# Side-chain replacements in a nanobody against a turtle V-set protein

Target, an immunoglobulin V-set domain-containing protein from Testudinoidea: MAQSQPQEWGLAMGRAMELSGILGGSVTFPLEIPAAEQFEIAAWTVNTNSLVTVTPGKPPNVVLIDKKNYHGRLRILDESYSLQITHLRMEDTGQYRADVNTDKGSVTKRFTLRVYSKSALTQQGALLYPMSPFCTSL

Starting nanobody: QVQLQESGGGLVQAGGSLRLSCAASGNGFSELIIGWYRQAPGKEREFVAGIYRTTTNYADSVKGRFTISRDNAKNTVYLQMNSLKPEDTAVYYCAASYPEGYYEYWGQGTQVTVSS

Co-folded model of the target and the binder:
Amino acid sequence: MAQSQPQEWGLAMGRAMELSGILGGSVTFPLEIPAAEQFEIAAWTVNTNSLVTVTPGKPPNVVLIDKKNYHGRLRILDESYSLQITHLRMEDTGQYRADVNTDKGSVTKRFTLRVYSKSALTQQGALLYPMSPFCTSL
Amino acid sequence: QVQLQESGGGLVQAGGSLRLSCAASGNGFSELIIGWYRQAPGKEREFVAGIYRTTTNYADSVKGRFTISRDNAKNTVYLQMNSLKPEDTAVYYCAASYPEGYYEYWGQGTQVTVSS
Repeated sequence: MAQSQPQEWGLAMGRAMELSGILGGSVTFPLEIPAAEQFEIAAWTVNTNSLVTVTPGKPPNVVLIDKKNYHGRLRILDESYSLQITHLRMEDTGQYRADVNTDKGSVTKRFTLRVYSKSALTQQGALLYPMSPFCTSL
Repeated sequence: QVQLQESGGGLVQAGGSLRLSCAASGNGFSELIIGWYRQAPGKEREFVAGIYRTTTNYADSVKGRFTISRDNAKNTVYLQMNSLKPEDTAVYYCAASYPEGYYEYWGQGTQVTVSS
């Protein structure tokens, strides 16, 4: 039996990285640009809207596009150019995409972010904490 | 790391044919999902055709006119475009990913212009 085919391979070719965040916390969208490649630009989108563009610099040159929703809450990590959102809101839940150009070509990475409240996260504690104590149930 | 280079674009009259090539560098070509996308001026980039191993898929607008194929010995994917129409005018991009990978690799594109 051949390996299963990607279901929507003509619409989305790569897997989206699943990320979770806690309301009020922070999350990092990692970029892994090979050291042998020279970073030129990253364009970030959320759902279908432009979010931020980043070009090389010390510190990186950042142009925030979605100022209404993200002012003061985005950071670009100096060494990796990864995106970080701080002070997470429930509305930050969504589909994120990085379109990255280097001297070797263009790459796209996709992410699905879900933001949870502390109450919902406590109900799903098995996702973030060790399994419940086993000694209390026989 | 995958690098992609398209070639074979050009100017052709309606009803004509072109064959696009996408040469891939790196190991593991036979395991790549490879596809063609196109973007006309002022429009969003859209899927045209894809191939994974021997399985192919086509956008409805090109079924019966376009054929995607691959040559693993040459690390190359082809798009044979027949019965071309002016609405096929676009920049054609080759894209690739691994089935379990998080990255989509893109070529720089090749222009196809179909004149009436």

Residues were numbered sequentially along each chain, not by an antibody scheme. The target site comprised a helical patch (E8, W9, A12), the segment M13–M17 and the strand S106–R110, with neighboring loops. Initially, binder I33, Y52 and N57 lay against target W9, while CDR3 ran along the segment and the strand. All structures and changes in binding described here were computed, not measured.

## N57Y + Y103D

The binder with N57Y + Y103D was predicted to outbind the starting design and became the current lead. In CDR2, the larger Y57 kept the contact with target W9 and also reached E8. In CDR3, D103 lost the tyrosine's hydrogen bond to the target E32 backbone but turned a hydrogen bond with K109 into a salt bridge. Either change could have helped, and the binder also shifted on the target.

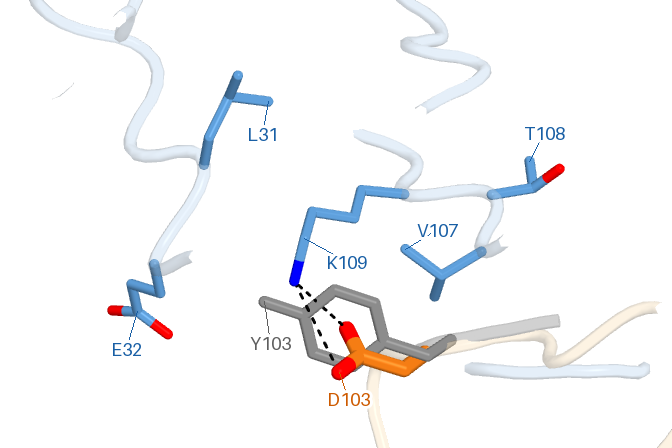
Y103D beside target E32, V107 and K109, with the old side chain gray, the new one orange and target residues blue. Throughout, dashed lines are the polar contacts of just the one model drawn; the discussion ignores those that don't recur across predictions.

## G35V + Y102R

Variant G35V + Y102R was predicted to lower affinity sharply, and could not be placed reliably on the target. G35 in CDR1 had made no steady contact, whereas Y102 in CDR3 had rested against target R15, A16 and M17. Arginine may have been repelled by R15, or valine may have crowded the nanobody's own fold.

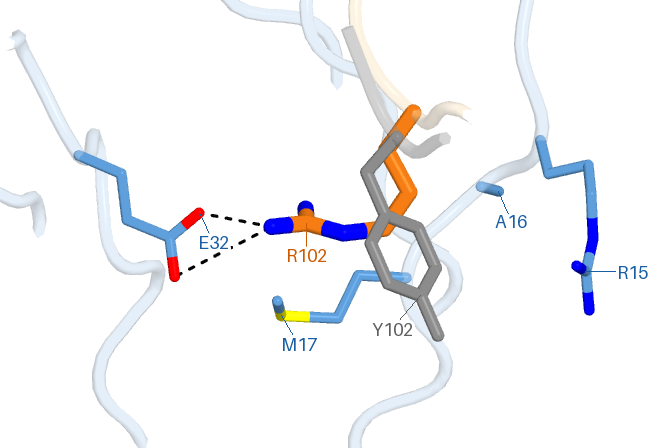
Y102R with target R15, A16 and M17.

## S97R + E104D

Against the current lead, the S97R + E104D variant tied on predicted affinity and was not retained. In CDR3, R97 hydrogen-bonded to the target backbone at A12 instead of G14, but brought positive charge close to R15. The shorter D104 kept the salt bridge to target R110 and gained a hydrogen bond to G14, while binder G101 lost its backbone bond to R15. Gains and losses may have cancelled.

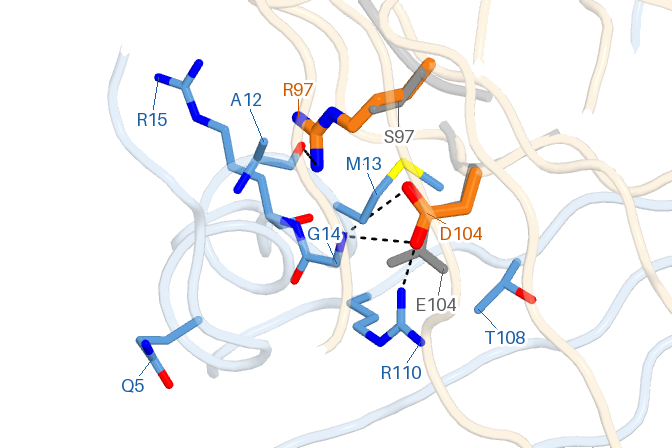
S97R + E104D with target A12, M13, G14, R15 and R110.

## Y58R

With Y58R installed, the nanobody was expected to be an equivalent binder, and the lead stood. Neither side chain at this CDR2 position touched the target steadily, which probably explained why the added charge mattered little.

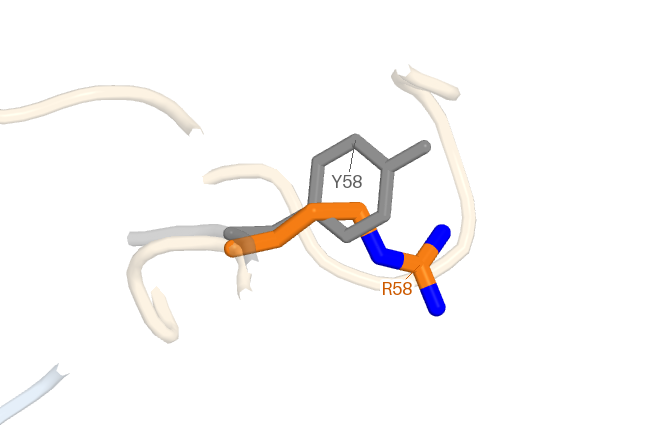
Y58R, with no target residue near enough to be drawn.

## G50Y + D103T

G50Y + D103T was likely a wash for predicted binding and was set aside. Position 50 in CDR2 went from grazing target W9 to grazing M13. T103 stayed against target V107 and held K109 by a hydrogen bond instead of a salt bridge. The binder moved, gaining contact between its W106 and target V107 but losing those of I33 with target W9 and Y57 with target E8. A negative charge at 103 thus appeared dispensable in this combination.

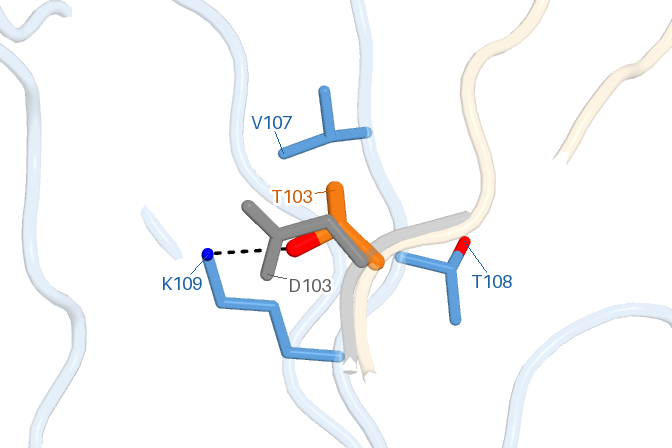
D103T with target V107, T108 and K109.

## Y102P + D103Q

The Y102P + D103Q variant seemed, in the model, to bind far less strongly than the current lead, with no dependable binding position. It removed both the ring lying on target R15–M17 and the charge paired with target K109. Proline also restricts the backbone and may have distorted CDR3, although the two effects were not separated.

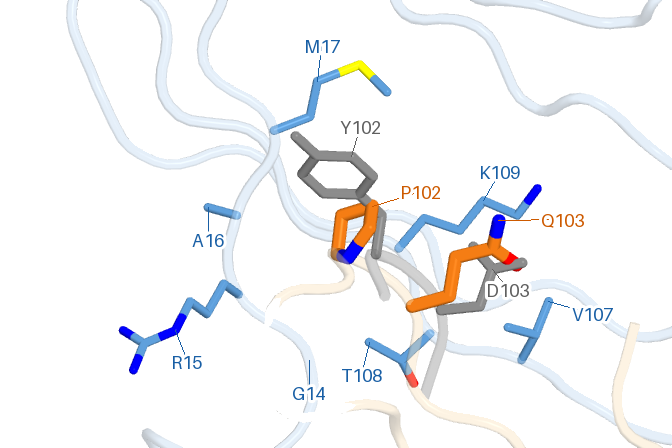
Y102P + D103Q with target R15, A16, M17, V107 and K109.

## E104W

The binder with E104W was predicted to underperform the current lead by a wide margin, and yielded no credible complex. E104 had sat against target M13 and T108, pairing with the T108 backbone and forming a salt bridge with R110. The rigid indole may have been too large for this space, or the lost charge may have mattered.

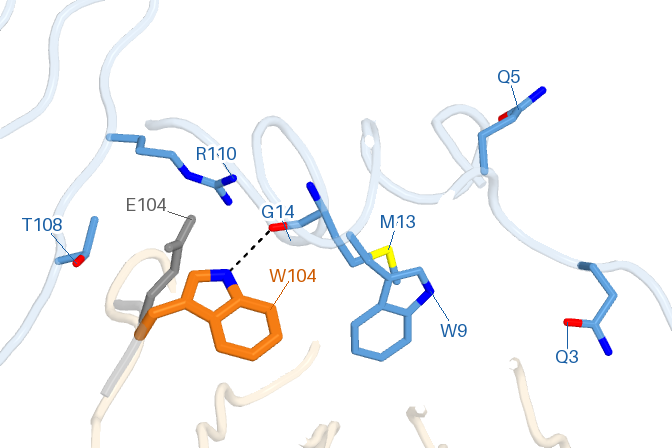
E104W with target M13, G14, T108 and R110.

## E100Q + Y102W

Variant E100Q + Y102W was classed as preserving predicted affinity and was not carried forward. The neutral Q100 in CDR3 gave up a salt bridge with target R15, while W102 covered R15, A16 and M17 as tyrosine had. The binder settled differently, with rearranged hydrogen bonds to target G14 and R15. Another aromatic residue therefore seemed acceptable at 102.

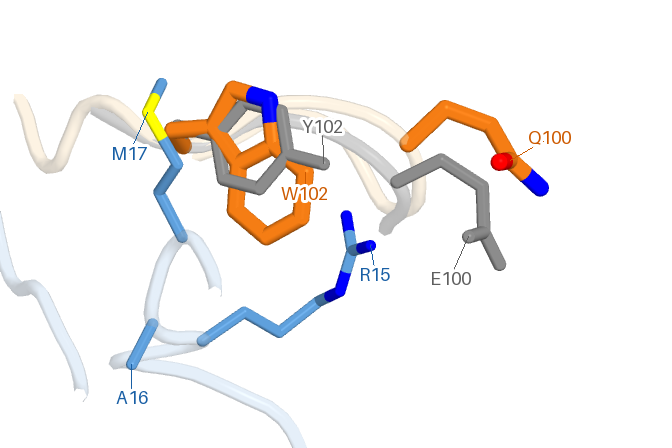
E100Q + Y102W with target R15, A16 and M17.

## E104I

Against the current lead, the E104I variant won on predicted affinity and replaced it. Isoleucine gave up the salt bridge to target R110, but kept the backbone pairing with T108 and nestled against M13, G14 and T108. Binder I33 also gained contact with target M13, and binder W106 with target V107. A medium-sized hydrophobic side chain apparently suited the methionine's surroundings better than an acid, making bulk the likelier problem with tryptophan.

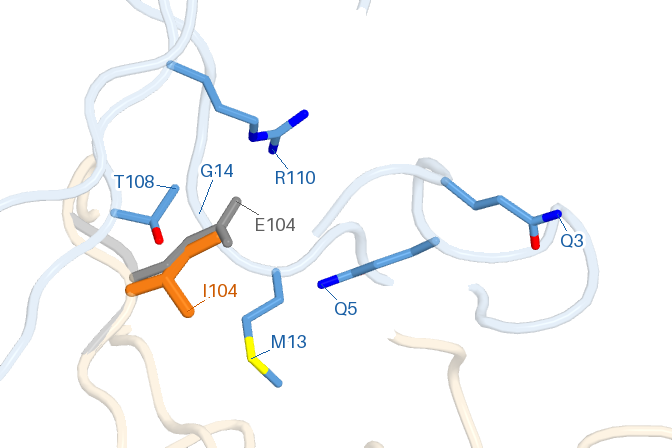
E104I with target M13, G14, T108 and R110.

## I33V + A95R

With I33V + A95R installed, the nanobody was expected to be an inferior binder, and the pair was dropped. V33 in CDR1 kept target W9 but exchanged M13 for A12. At the base of CDR3, where alanine had only brushed target M13, R95 pressed against it and placed positive charge near R110. Binder I104 lost its contacts with target M13 and G14, so crowding and repulsion were plausible causes.

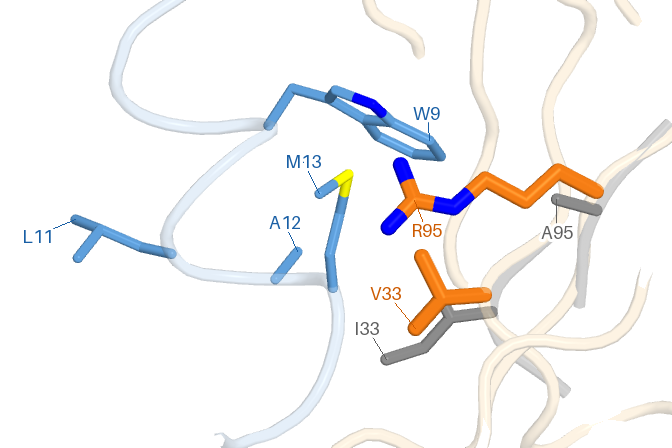
I33V + A95R with target W9, L11, A12 and M13.

## Y57F + A95D

Y57F + A95D was likely a major setback for predicted binding and was discarded. F57 lacked the hydroxyl but touched target E8 and W9 as before. D95 made no lasting target contact, and binder I104 again came away from target M13 and G14. A charge of either sign at 95 may have disturbed this nonpolar region, although neither was tested alone.

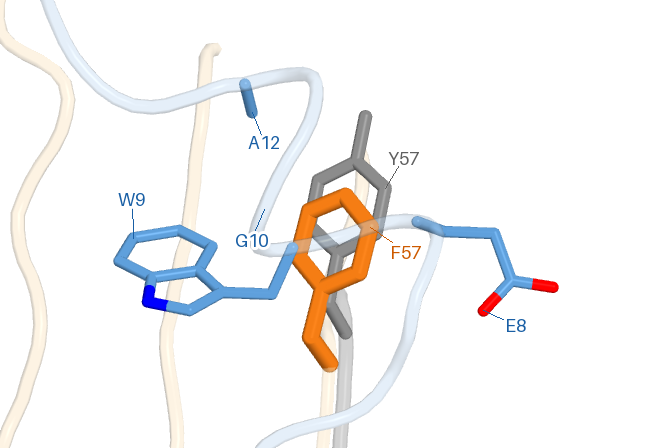
Y57F with target E8, W9, G10 and A12.

## G50T + I51W

The G50T + I51W variant seemed, in the model, to bind about as strongly as the current lead, which was kept. Both original CDR2 residues had only skimmed target W9. T50 reached target L11, whereas W51 found no stable partner. Binder Y57 lost target W9 and binder Q1 gained a hydrogen bond to target E37, apparently an even trade.

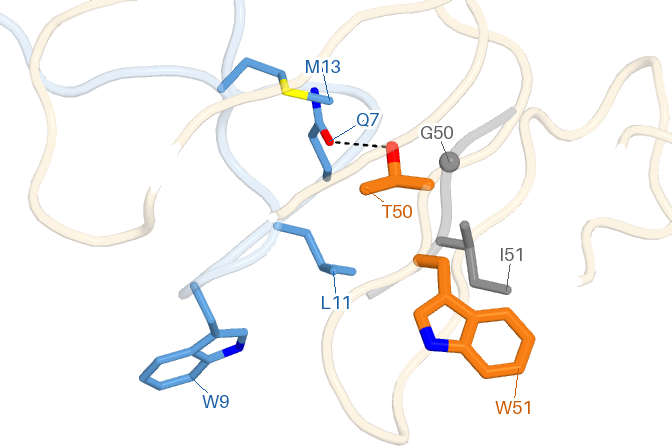
G50T + I51W with target W9, L11 and M13.

## S97F + P99G

The binder with S97F + P99G was predicted to fall far short of the current lead. F97 lay against target M13 and G14 but could not make the serine's hydrogen bond to the G14 backbone. Binder I33 lost target M13, and binder I104 lost target G14. Position 99 remained at the fringe of target R15, though glycine may have loosened CDR3. Size at 97 was an incomplete explanation, since the long, flexible arginine had been tolerated alongside E104D.

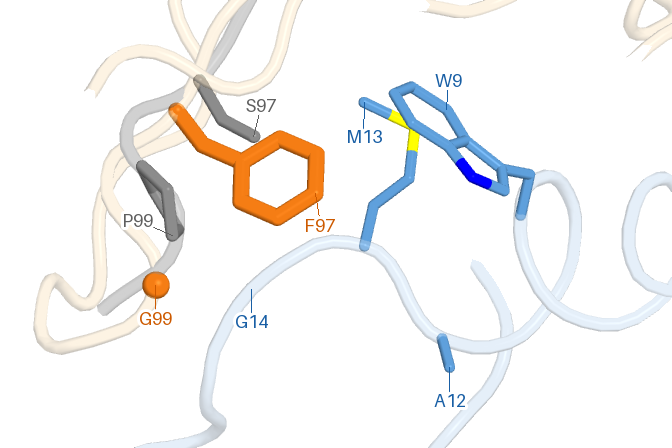
S97F + P99G with target W9, A12, M13 and G14.

## I33L + E100D

Variant I33L + E100D was predicted to enhance affinity and became the current lead. L33 touched target W9 and A12 rather than W9 and M13, and framework Y37 gained a hydrogen bond to target W9. The shorter D100 lost the salt bridge with target R15, and binder I104 lost its side-chain contact with target T108. Leucine may have fitted the helix better, but the contacts did not explain the gain: the same changes at 33 and 37 had appeared with I33V + A95R.

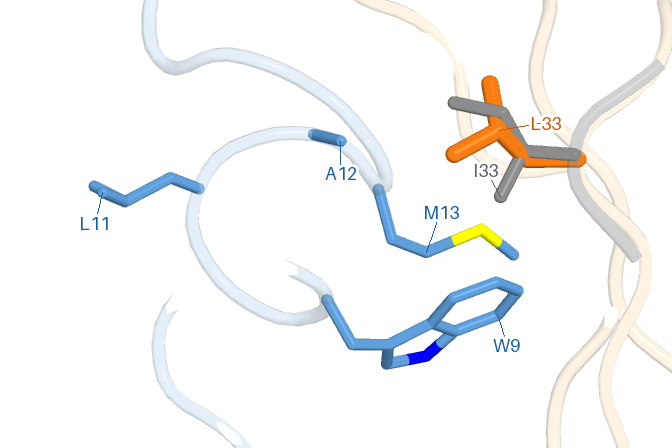
I33L with target W9, L11, A12 and M13.

## I104R

Against the current lead, the I104R variant lost on predicted affinity and was not kept. Arginine preserved the backbone pairing with target T108 and added hydrogen bonds to the backbone of G10 and M13. However, it lost contact with G14 and approached R110, while binder Y57 lost target P6. Repulsion and a poorer nonpolar fit probably outweighed the new bonds.

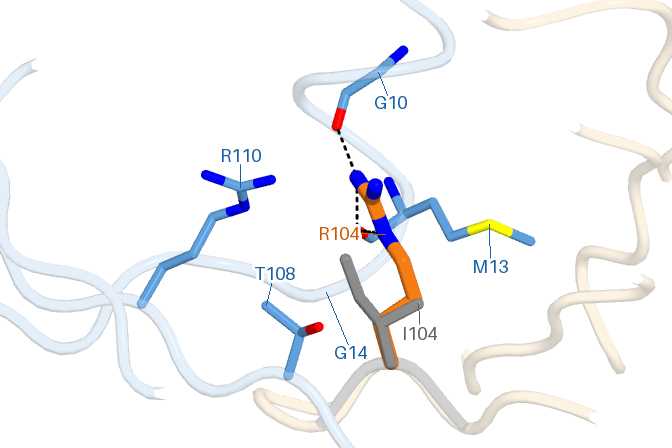
I104R with target G10, M13, G14, T108 and R110.

## Y102D

With Y102D installed, the nanobody was expected to be a much inferior binder, and the lead was unchanged. Tyrosine's broad contact with target R15–M17 gave way to glancing ones, and aspartate formed no salt bridge despite nearby R15, K109 and R110. Binder F47 and Y57 also lost target Q5 and P6, respectively. This single replacement suggested that ring surface mattered more here than complementary charge.

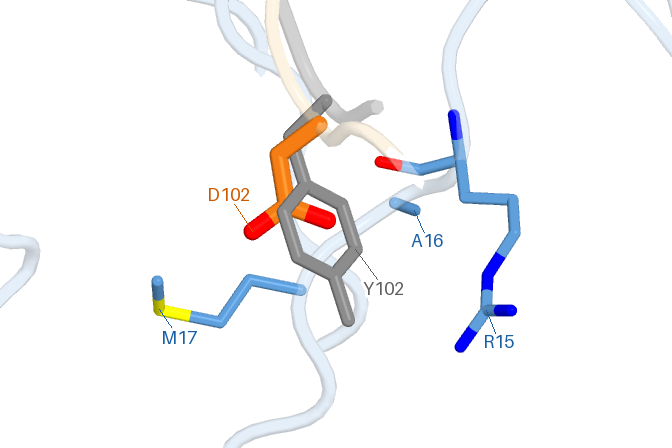
Y102D with target R15, A16 and M17.

## The resulting design

The best design carried I33L + N57Y + E100D + Y103D + E104I. It was predicted to bind far better than the starting nanobody, with a confidently modelled interface.

Final sequence: QVQLQESGGGLVQAGGSLRLSCAASGNGFSELLIGWYRQAPGKEREFVAGIYRTTTYYADSVKGRFTISRDNAKNTVYLQMNSLKPEDTAVYYCAASYPDGYDIYWGQGTQVTVSS

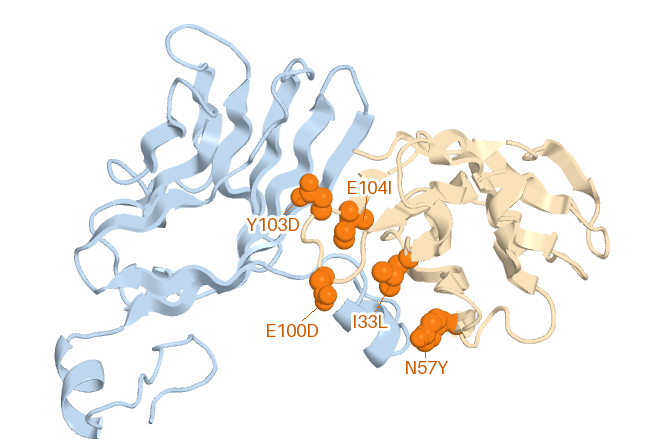
The final complex, with the target pale blue, the binder pale orange and side chains differing from the start as orange spheres.

## What the predictions favor

The predictions favored a CDR3 held by backbone hydrogen bonds from binder G101, I104 and W106 to target R15, T108 and S106, respectively. The clearest side-chain preferences were a medium-sized hydrophobic residue at 104, against target M13 and G14, and an aromatic ring at 102, across R15–M17. Aspartate at 103 paired with target K109, although threonine appeared workable, and serine at 97 bonded to the target G14 backbone.

Around target W9, the preferred design used L33 and Y57, each supported only by paired replacements, together with framework Y37 and F47. Changes at 50, 51 and 58 brought no predicted gain.

The predictions argued against tryptophan or arginine at 104 and aspartate at 102. Less certainly, they disfavored arginine or proline at 102, charge at 95, and S97F + P99G. Despite the target's basic residues, salt bridges to R15 and R110 were expendable, and close fit around W9 and M13–M17 appeared to count for more.